User: How can a nanobody grip a site made mostly of beta strands, where backbone groups need hydrogen-bond partners and greasy side chains lie beside charged ones? The target is a bacterial T9SS C-terminal target domain-containing protein.

Target sequence: MASVSPNPFNPTAMISYDLPEAADVKLTVYNVAGAEVAQLVNGRRDAGSHVVAFDGSHLASGVYLYKLQAGNLTFTEKMILLK

Starting nanobody: EVQLVESGGGLVQAGDSLRLSCTASGRTSSILAMAWFRQAPGKEREFVSVIITAIGYIDYADSVRGRFSISADSAKNTVYLQMNSLKPEDTAVYYCAVGIGTVFLVGDREENYDHWGQGTQVTVSS

Structure prediction before any mutation:
């Protein structure tokens, strides 16, 4: 469904995701305390493959979570910033 | 503000090569992606290529894949487009564009990019 490359990233990551059909997409990054630190995608996207680049240079090194919400589907996974 | 200046355009023969340059100045630290677009006479501006050096991402329009090559010198805030095996249908004004900020939604549309150069003319005669 989704992946991050590289992982760990320093300080820029590529997040790739595939949509089987057009959907409203919300892709959000959280710290381990559950606070939102970035919103990468919020809007309608067509079916197919999508890429977003994210520059984490303003964030501390550590573990982060990205959450992809697409229609009724939710995907959450870790990514590691290592500056 | 970011300013973009293209150079290297000109008149060449079919089969020739040409190298375009685009240099960014001003608040360049926020540039995440650099790209080329082109506009042929009577047509809409179309995507040519994009590079995001921080993650090693490069993409090309199908019409130029295998003939054109994008590269960047981040120290000089400069993106290049090497154009080989030029055809008359490559005749266009070529524009440099950049994506700014901490998030860039990769795409081939004008709306994906934040700042634009004034363009440089490339003319390929048969």
């Amino acid at each position: 469904m989704a992946s991050v490359s590289p992982n760990p990233f320093n300080p820029t990551a590529m997040i790739s995701y595939d949509l089987p059909e057009a959907a409203d997409v919300k892709l959000t990054v959280y710290n381990v305390a559950g606070a939102e630190v970035a919103q990468l995608v919020n809007g309608r996207r067509d079916a197919g493959s999508h890429v977003v680049a994210f520059d984490g240079s303003h964030l501390a090194s550590g573990v982060y979570l990205y959450k992809l919400q697409a229609g009724n589907l939710t995907f959450t996974e870790k990514m590691i910033l290592l500056k | 503000e970011v300013q973009l200046v293209e150079s290297g355009g000109g008149l060449v023969q079919a089969g020739d090569s040409l190298r375009l340059s685009c240099t960014a100045s001003g608040r360049t630290s926020s540039i995440l992606a650099m790209a080329w677009f082109r506009q042929a006479p009577g047509k809409e501006r179309e995507f040519v290529s994009v590079i995001i050096t921080a993650i090693g991402y490069i993409d090309y329009a199908d019409s130029v894949r295998g003939r054109f090559s994008i590269s960047a010198d981040s120290a000089k805030n400069t993106v290049y487009l090497q154009m080989n095996s030029l055809k008359p249908e490559d005749t266009a004004v070529y524009y440099c564009a950049v994506g700014i900020g901490t998030v860039f939604l990769v795409g081939d549309r004008e709306e994906n990019y934040d700042h634009w150069g004034q363009g440089t003319q490339v003319t390929v005669s048969s």

Advisor: It has to suit both backbone and side chains. All structures and outcomes here are computed, with no experimental confirmation. Each design is compared with the parent, the best so far. Swaps are always in the nanobody, and numbering is sequential along each chain, not by an antibody scheme.

User: In CDR1, L32 rests on target A53. Does L32I hurt binding?

Advisor: Yes, predicted binding suffers badly, and no reliable pose emerges. Isoleucine branches closer to the backbone, which may fit poorly in this parent, but the contacts don't explain so large a loss.

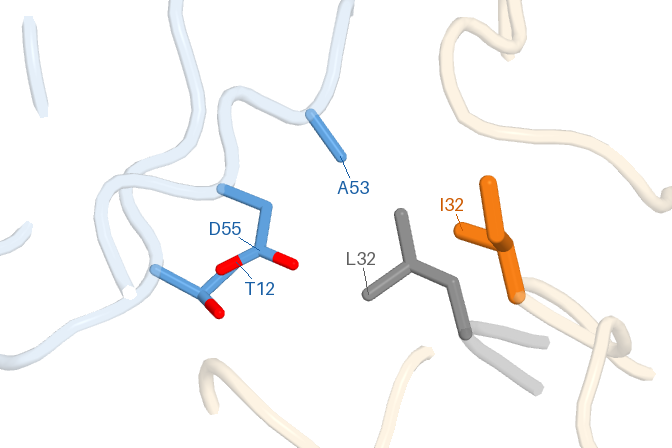
L32I, with the old side chain gray, the new one orange, and target T12, A53 and D55 blue. Dashes in these pictures mark polar contacts in a single prediction; the discussion ignores those that don't recur across predictions.

User: In CDR3, F104 makes a backbone hydrogen bond with target A53. What is expected of F104L?

Advisor: Much weaker predicted binding, with the docking uncertain. Leucine offers the same backbone groups, so the ring may help position them.

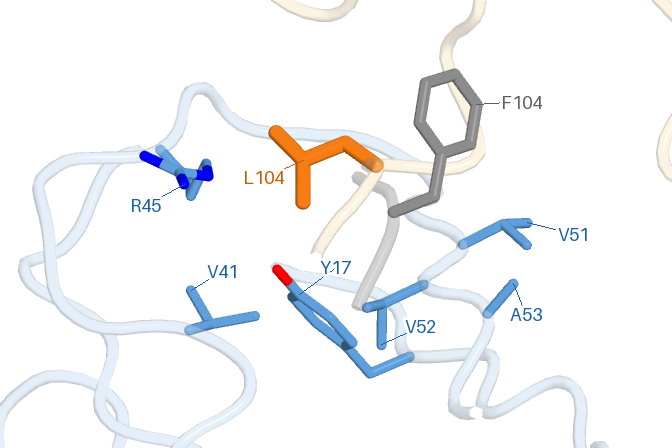
F104L overlaid on the parent's pose, near target V51, V52 and A53.

User: T102 pairs its backbone with that of target D55. How does T102Y affect the bound state?

Advisor: The modelled complex is greatly destabilised and has no clear arrangement. Threonine favours an extended backbone, which bulky tyrosine may support less well here.

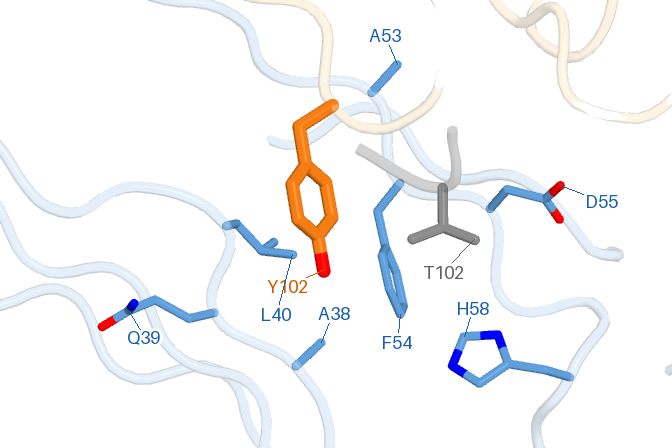
T102Y overlaid on the parent's pose, near target D55 and H58.

User: V106 meets target V51 through both packing and a backbone hydrogen bond. Is V106Y harmful?

Advisor: Yes, predicted binding falls sharply, leaving no dependable contacts. The ring may be too large to let the backbones meet.

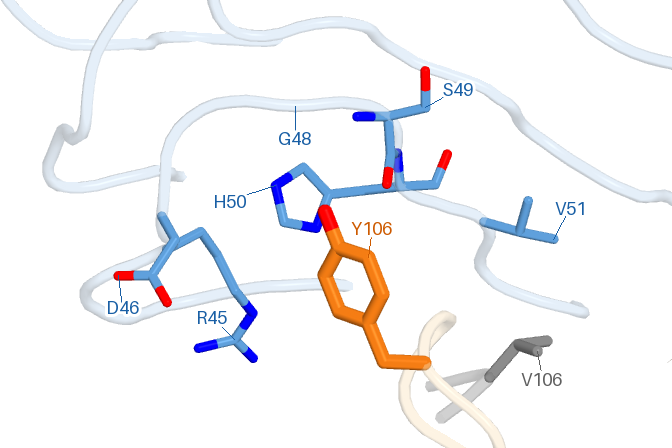
V106Y overlaid on the parent's pose, near target R45, H50 and V51.

User: L32, L105 and V106 lie against target A53, V52 and V51, respectively. What should L32I, L105P and V106P do together?

Advisor: They are expected to diminish binding greatly, and the pose is unresolved. Proline lacks an amide hydrogen and could disrupt strand pairing, though its share isn't isolated.

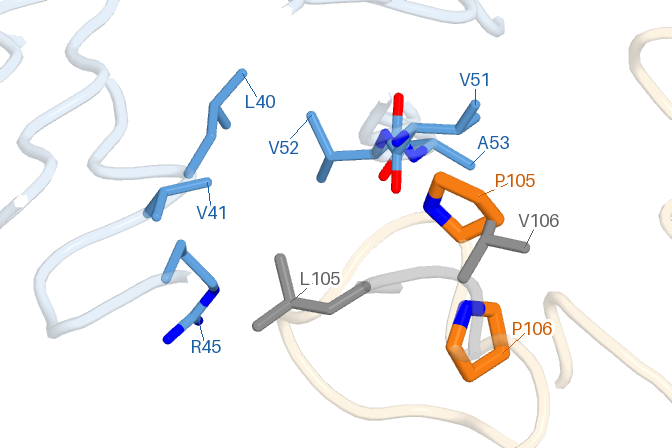
L105P and V106P overlaid on the parent's pose, near target V51 and V52.

User: How would you characterise V106W, replacing the valine paired with target V51?

Advisor: As strongly destabilising in the prediction, with no settled placement. Like tyrosine, tryptophan suggests there is little room for a ring here.

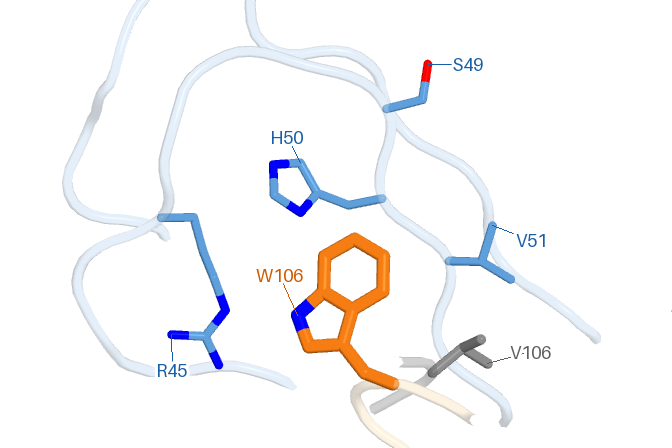
V106W with target R45, S49, H50 and V51.

User: L32I, V103L and V106I change residues touching target A53, L40 and V51, respectively. Does binding suffer?

Advisor: Yes, severely in the prediction, and the interface is uncertain. All three stay hydrophobic, but L32I alone already costs this parent heavily, so the other two can't be judged.

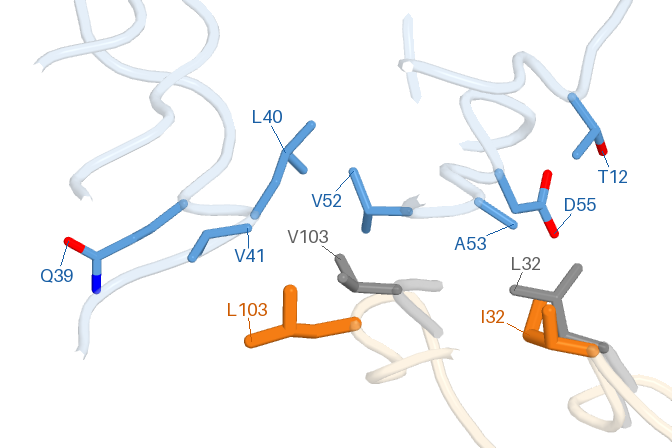
V103L and L32I overlaid on the parent's pose, near target L40 and A53.

User: What is the expected effect of F104Y, at the residue backbone-bonded to target A53?

Advisor: Binding is expected to drop steeply, with no trustworthy pose. Since both leucine and an added hydroxyl are costly, phenylalanine's shape and nonpolar character may both matter.

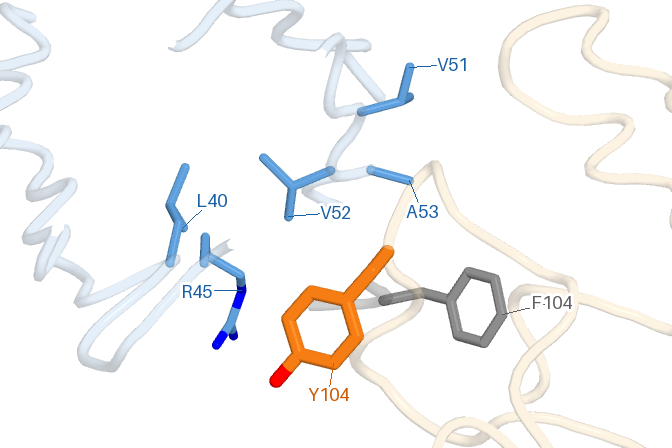
F104Y overlaid on the parent's pose, near target R45, V52 and A53.

User: T102K puts a positive charge on the backbone partner of target D55. What happens to the complex?

Advisor: It is predicted to be far less stable, and no salt bridge can be assigned because the docking is unclear. Lysine, like tyrosine, lacks threonine's compact branching, which may matter more than charge.

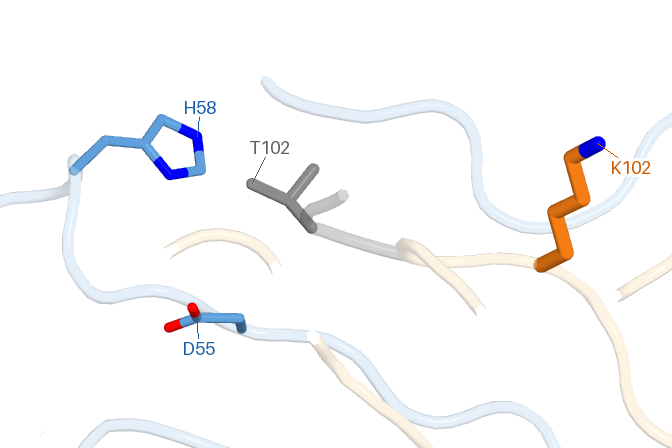
T102K overlaid on the parent's pose, near target D55 and H58.

User: In CDR2, I52 only grazes target A53. Does I52V hurt?

Advisor: No, it actually helps predicted binding, and this design becomes the parent. Valine, one carbon smaller, still just brushes target A53, so that contact doesn't explain the gain.

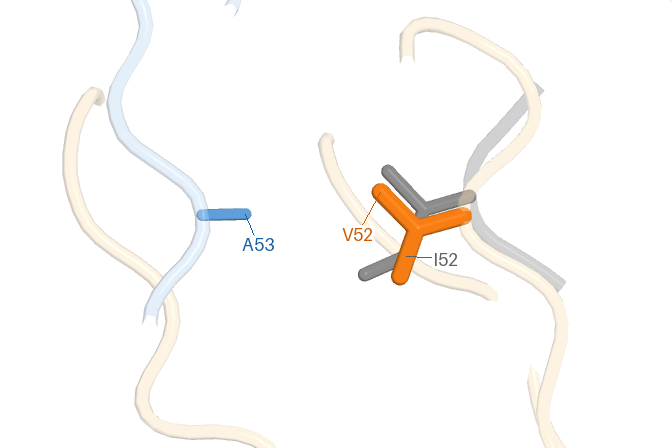
I52V with target A53.

User: In this parent, Y57 of CDR2 leans on target V51. What should I expect from Y57N?

Advisor: A large fall in predicted binding, without a well-defined pose. Small, polar asparagine is probably a poor substitute for a ring against valine.

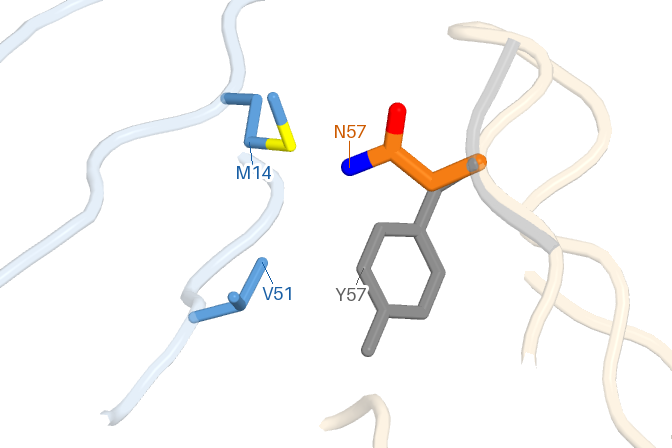
Y57N overlaid on the parent's pose, near target M14 and V51.

User: Y57, V103 and L105 contact target V51, L40 and V52, respectively. How do Y57K, V103I and L105I affect the bound state?

Advisor: The computed complex is heavily destabilised and its geometry uncertain. A charge beside hydrophobic surface could be responsible, as could the reshaped CDR3 side chains.

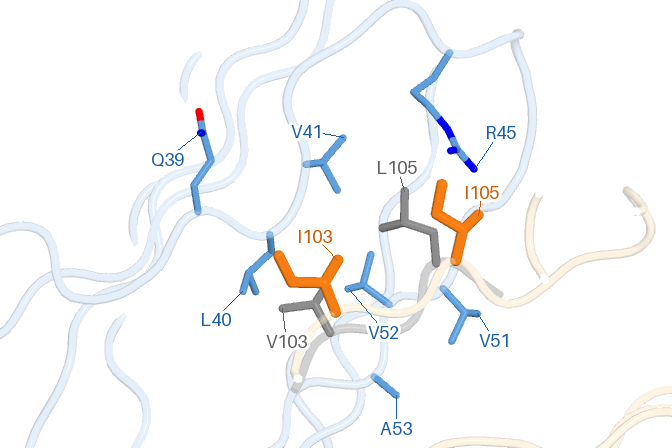
V103I and L105I overlaid on the parent's pose, near target L40 and V52.

User: Y57I, T102M and F104Y alter the residue against target V51 and the backbone partners of target D55 and A53. Do they harm binding?

Advisor: Yes, predicted binding is far poorer, with no reliable contacts. F104Y was damaging alone in the earlier parent and may be enough to account for this.

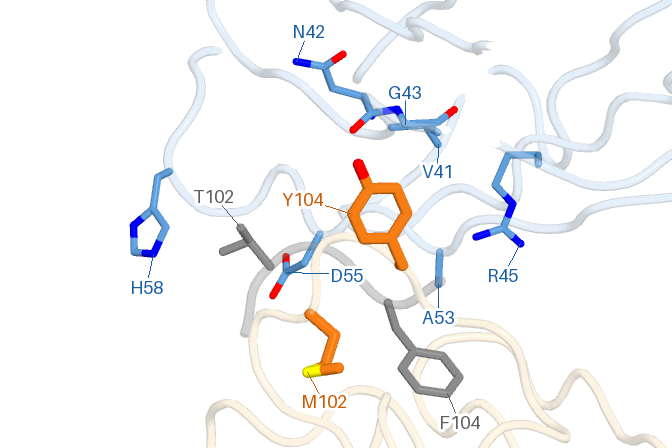
T102M and F104Y overlaid on the parent's pose, near target A53, D55 and H58.

User: V103 sits against target L40. What is expected of V103T?

Advisor: It is expected to weaken binding greatly, and the nanobody finds no convincing placement. Threonine keeps valine's shape but trades a methyl for a hydroxyl, suggesting this contact needs to be nonpolar.

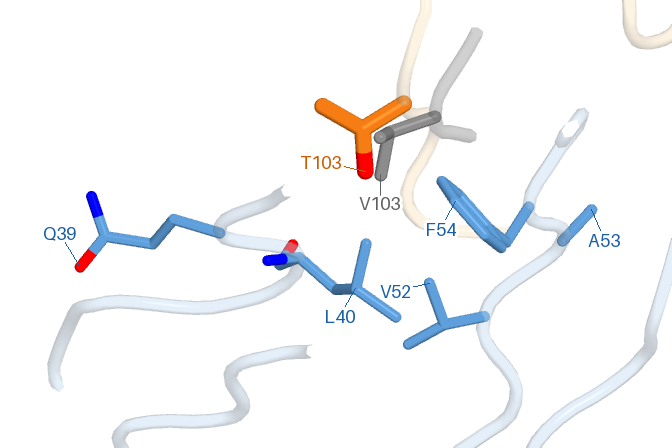
V103T overlaid on the parent's pose, near target L40, V52 and F54.

User: L105 packs against target V52. How does L105E affect the bound state?

Advisor: The modelled complex is stabilised, and the swap joins I52V in the parent. Glutamate keeps that contact, adds packing against target V41 and forms a salt bridge with target R45. Its methylenes probably cover the greasy patch while its tip reaches the positive charge.

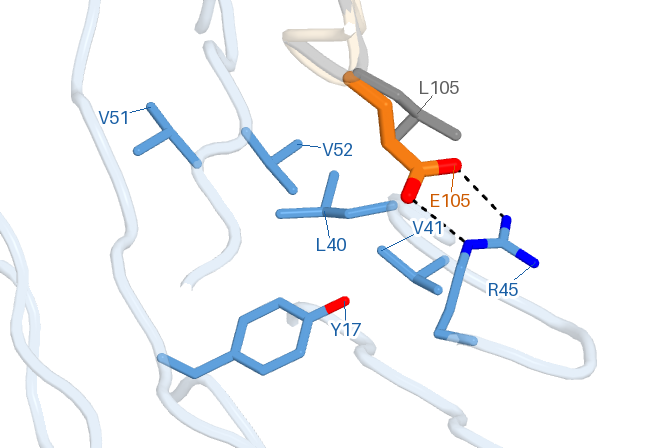
L105E with target V41, R45 and V52.

User: L32 touches target A53. In CDR2, I55 covers target T12, A13 and M14, while I58 has no lasting target contact. Do L32I, I55V and I58T together hurt binding?

Advisor: No, predicted binding improves, and all three carry forward. I32 still touches target A53, V55 keeps target T12 and M14 but loses A13, and T58 makes no steady contact. Nanobody V52 now packs against target M14 and A53, and Y57 gains target M14.

CDR2 may be settling more closely, but no single swap earns the credit. L32I was very costly in the starting design, so its effect appears to depend on the surrounding sequence.

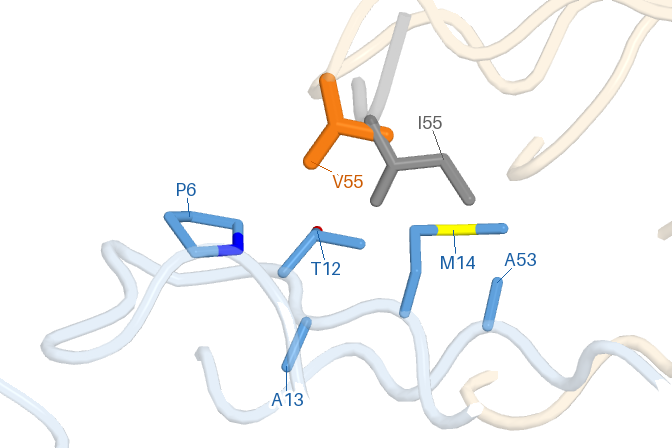
I55V with target T12, A13 and M14.

User: Y57 now spans target M14 and V51. What is the expected effect of Y57A?

Advisor: It is expected to diminish binding, so the parent stays. Alanine keeps target M14 but loses V51. Nanobody V52 also loses its packing against target A53, as does nanobody A54 against target T12, suggesting that the ring helps seat the whole loop.

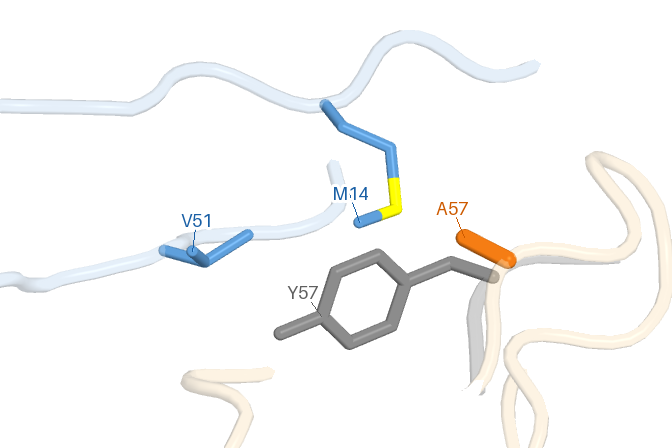
Y57A with target M14 and V51.

User: Which design is best overall?

Advisor: The one carrying L32I, I52V, I55V, I58T and L105E. Its predicted binding is far better than the starting nanobody's, and its interface is modelled with confidence.

Final sequence: EVQLVESGGGLVQAGDSLRLSCTASGRTSSIIAMAWFRQAPGKEREFVSVIVTAVGYTDYADSVRGRFSISADSAKNTVYLQMNSLKPEDTAVYYCAVGIGTVFEVGDREENYDHWGQGTQVTVSS

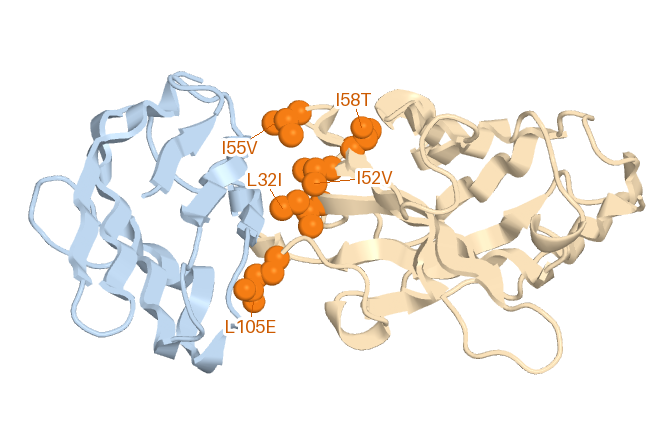
The final complex, with the target pale blue, the nanobody pale orange and side chains that differ from the start as orange spheres.

User: What does this target want from a binder?

Advisor: The predictions favour a CDR3 that pairs with it like an extra strand, with nanobody T102, F104 and V106 bonding to the backbone of target D55, A53 and V51. Side chains appear to matter even there: compact threonine at 102, which also touches target H58 in the final design, phenylalanine at 104 and small, hydrophobic valine at 106. Between them, the predictions favour nonpolar V103 against target L40, and glutamate at 105 reaching over target V41 and V52 to R45.

In CDR2, the favoured combination has valines at 52 and 55 and a tyrosine ring at 57 gathered around target M14, with nanobody A54 against target T12. CDR1 adds a hydrophobic contact from position 32 to target A53.

The predictions argue against long or bulky residues at 102, polarity at 103, replacing the phenylalanine at 104, rings at 106 and shrinking 57. Prolines in the paired stretch are suspect, though seen only in combination. Even a conservative swap needs judging in the sequence that will carry it.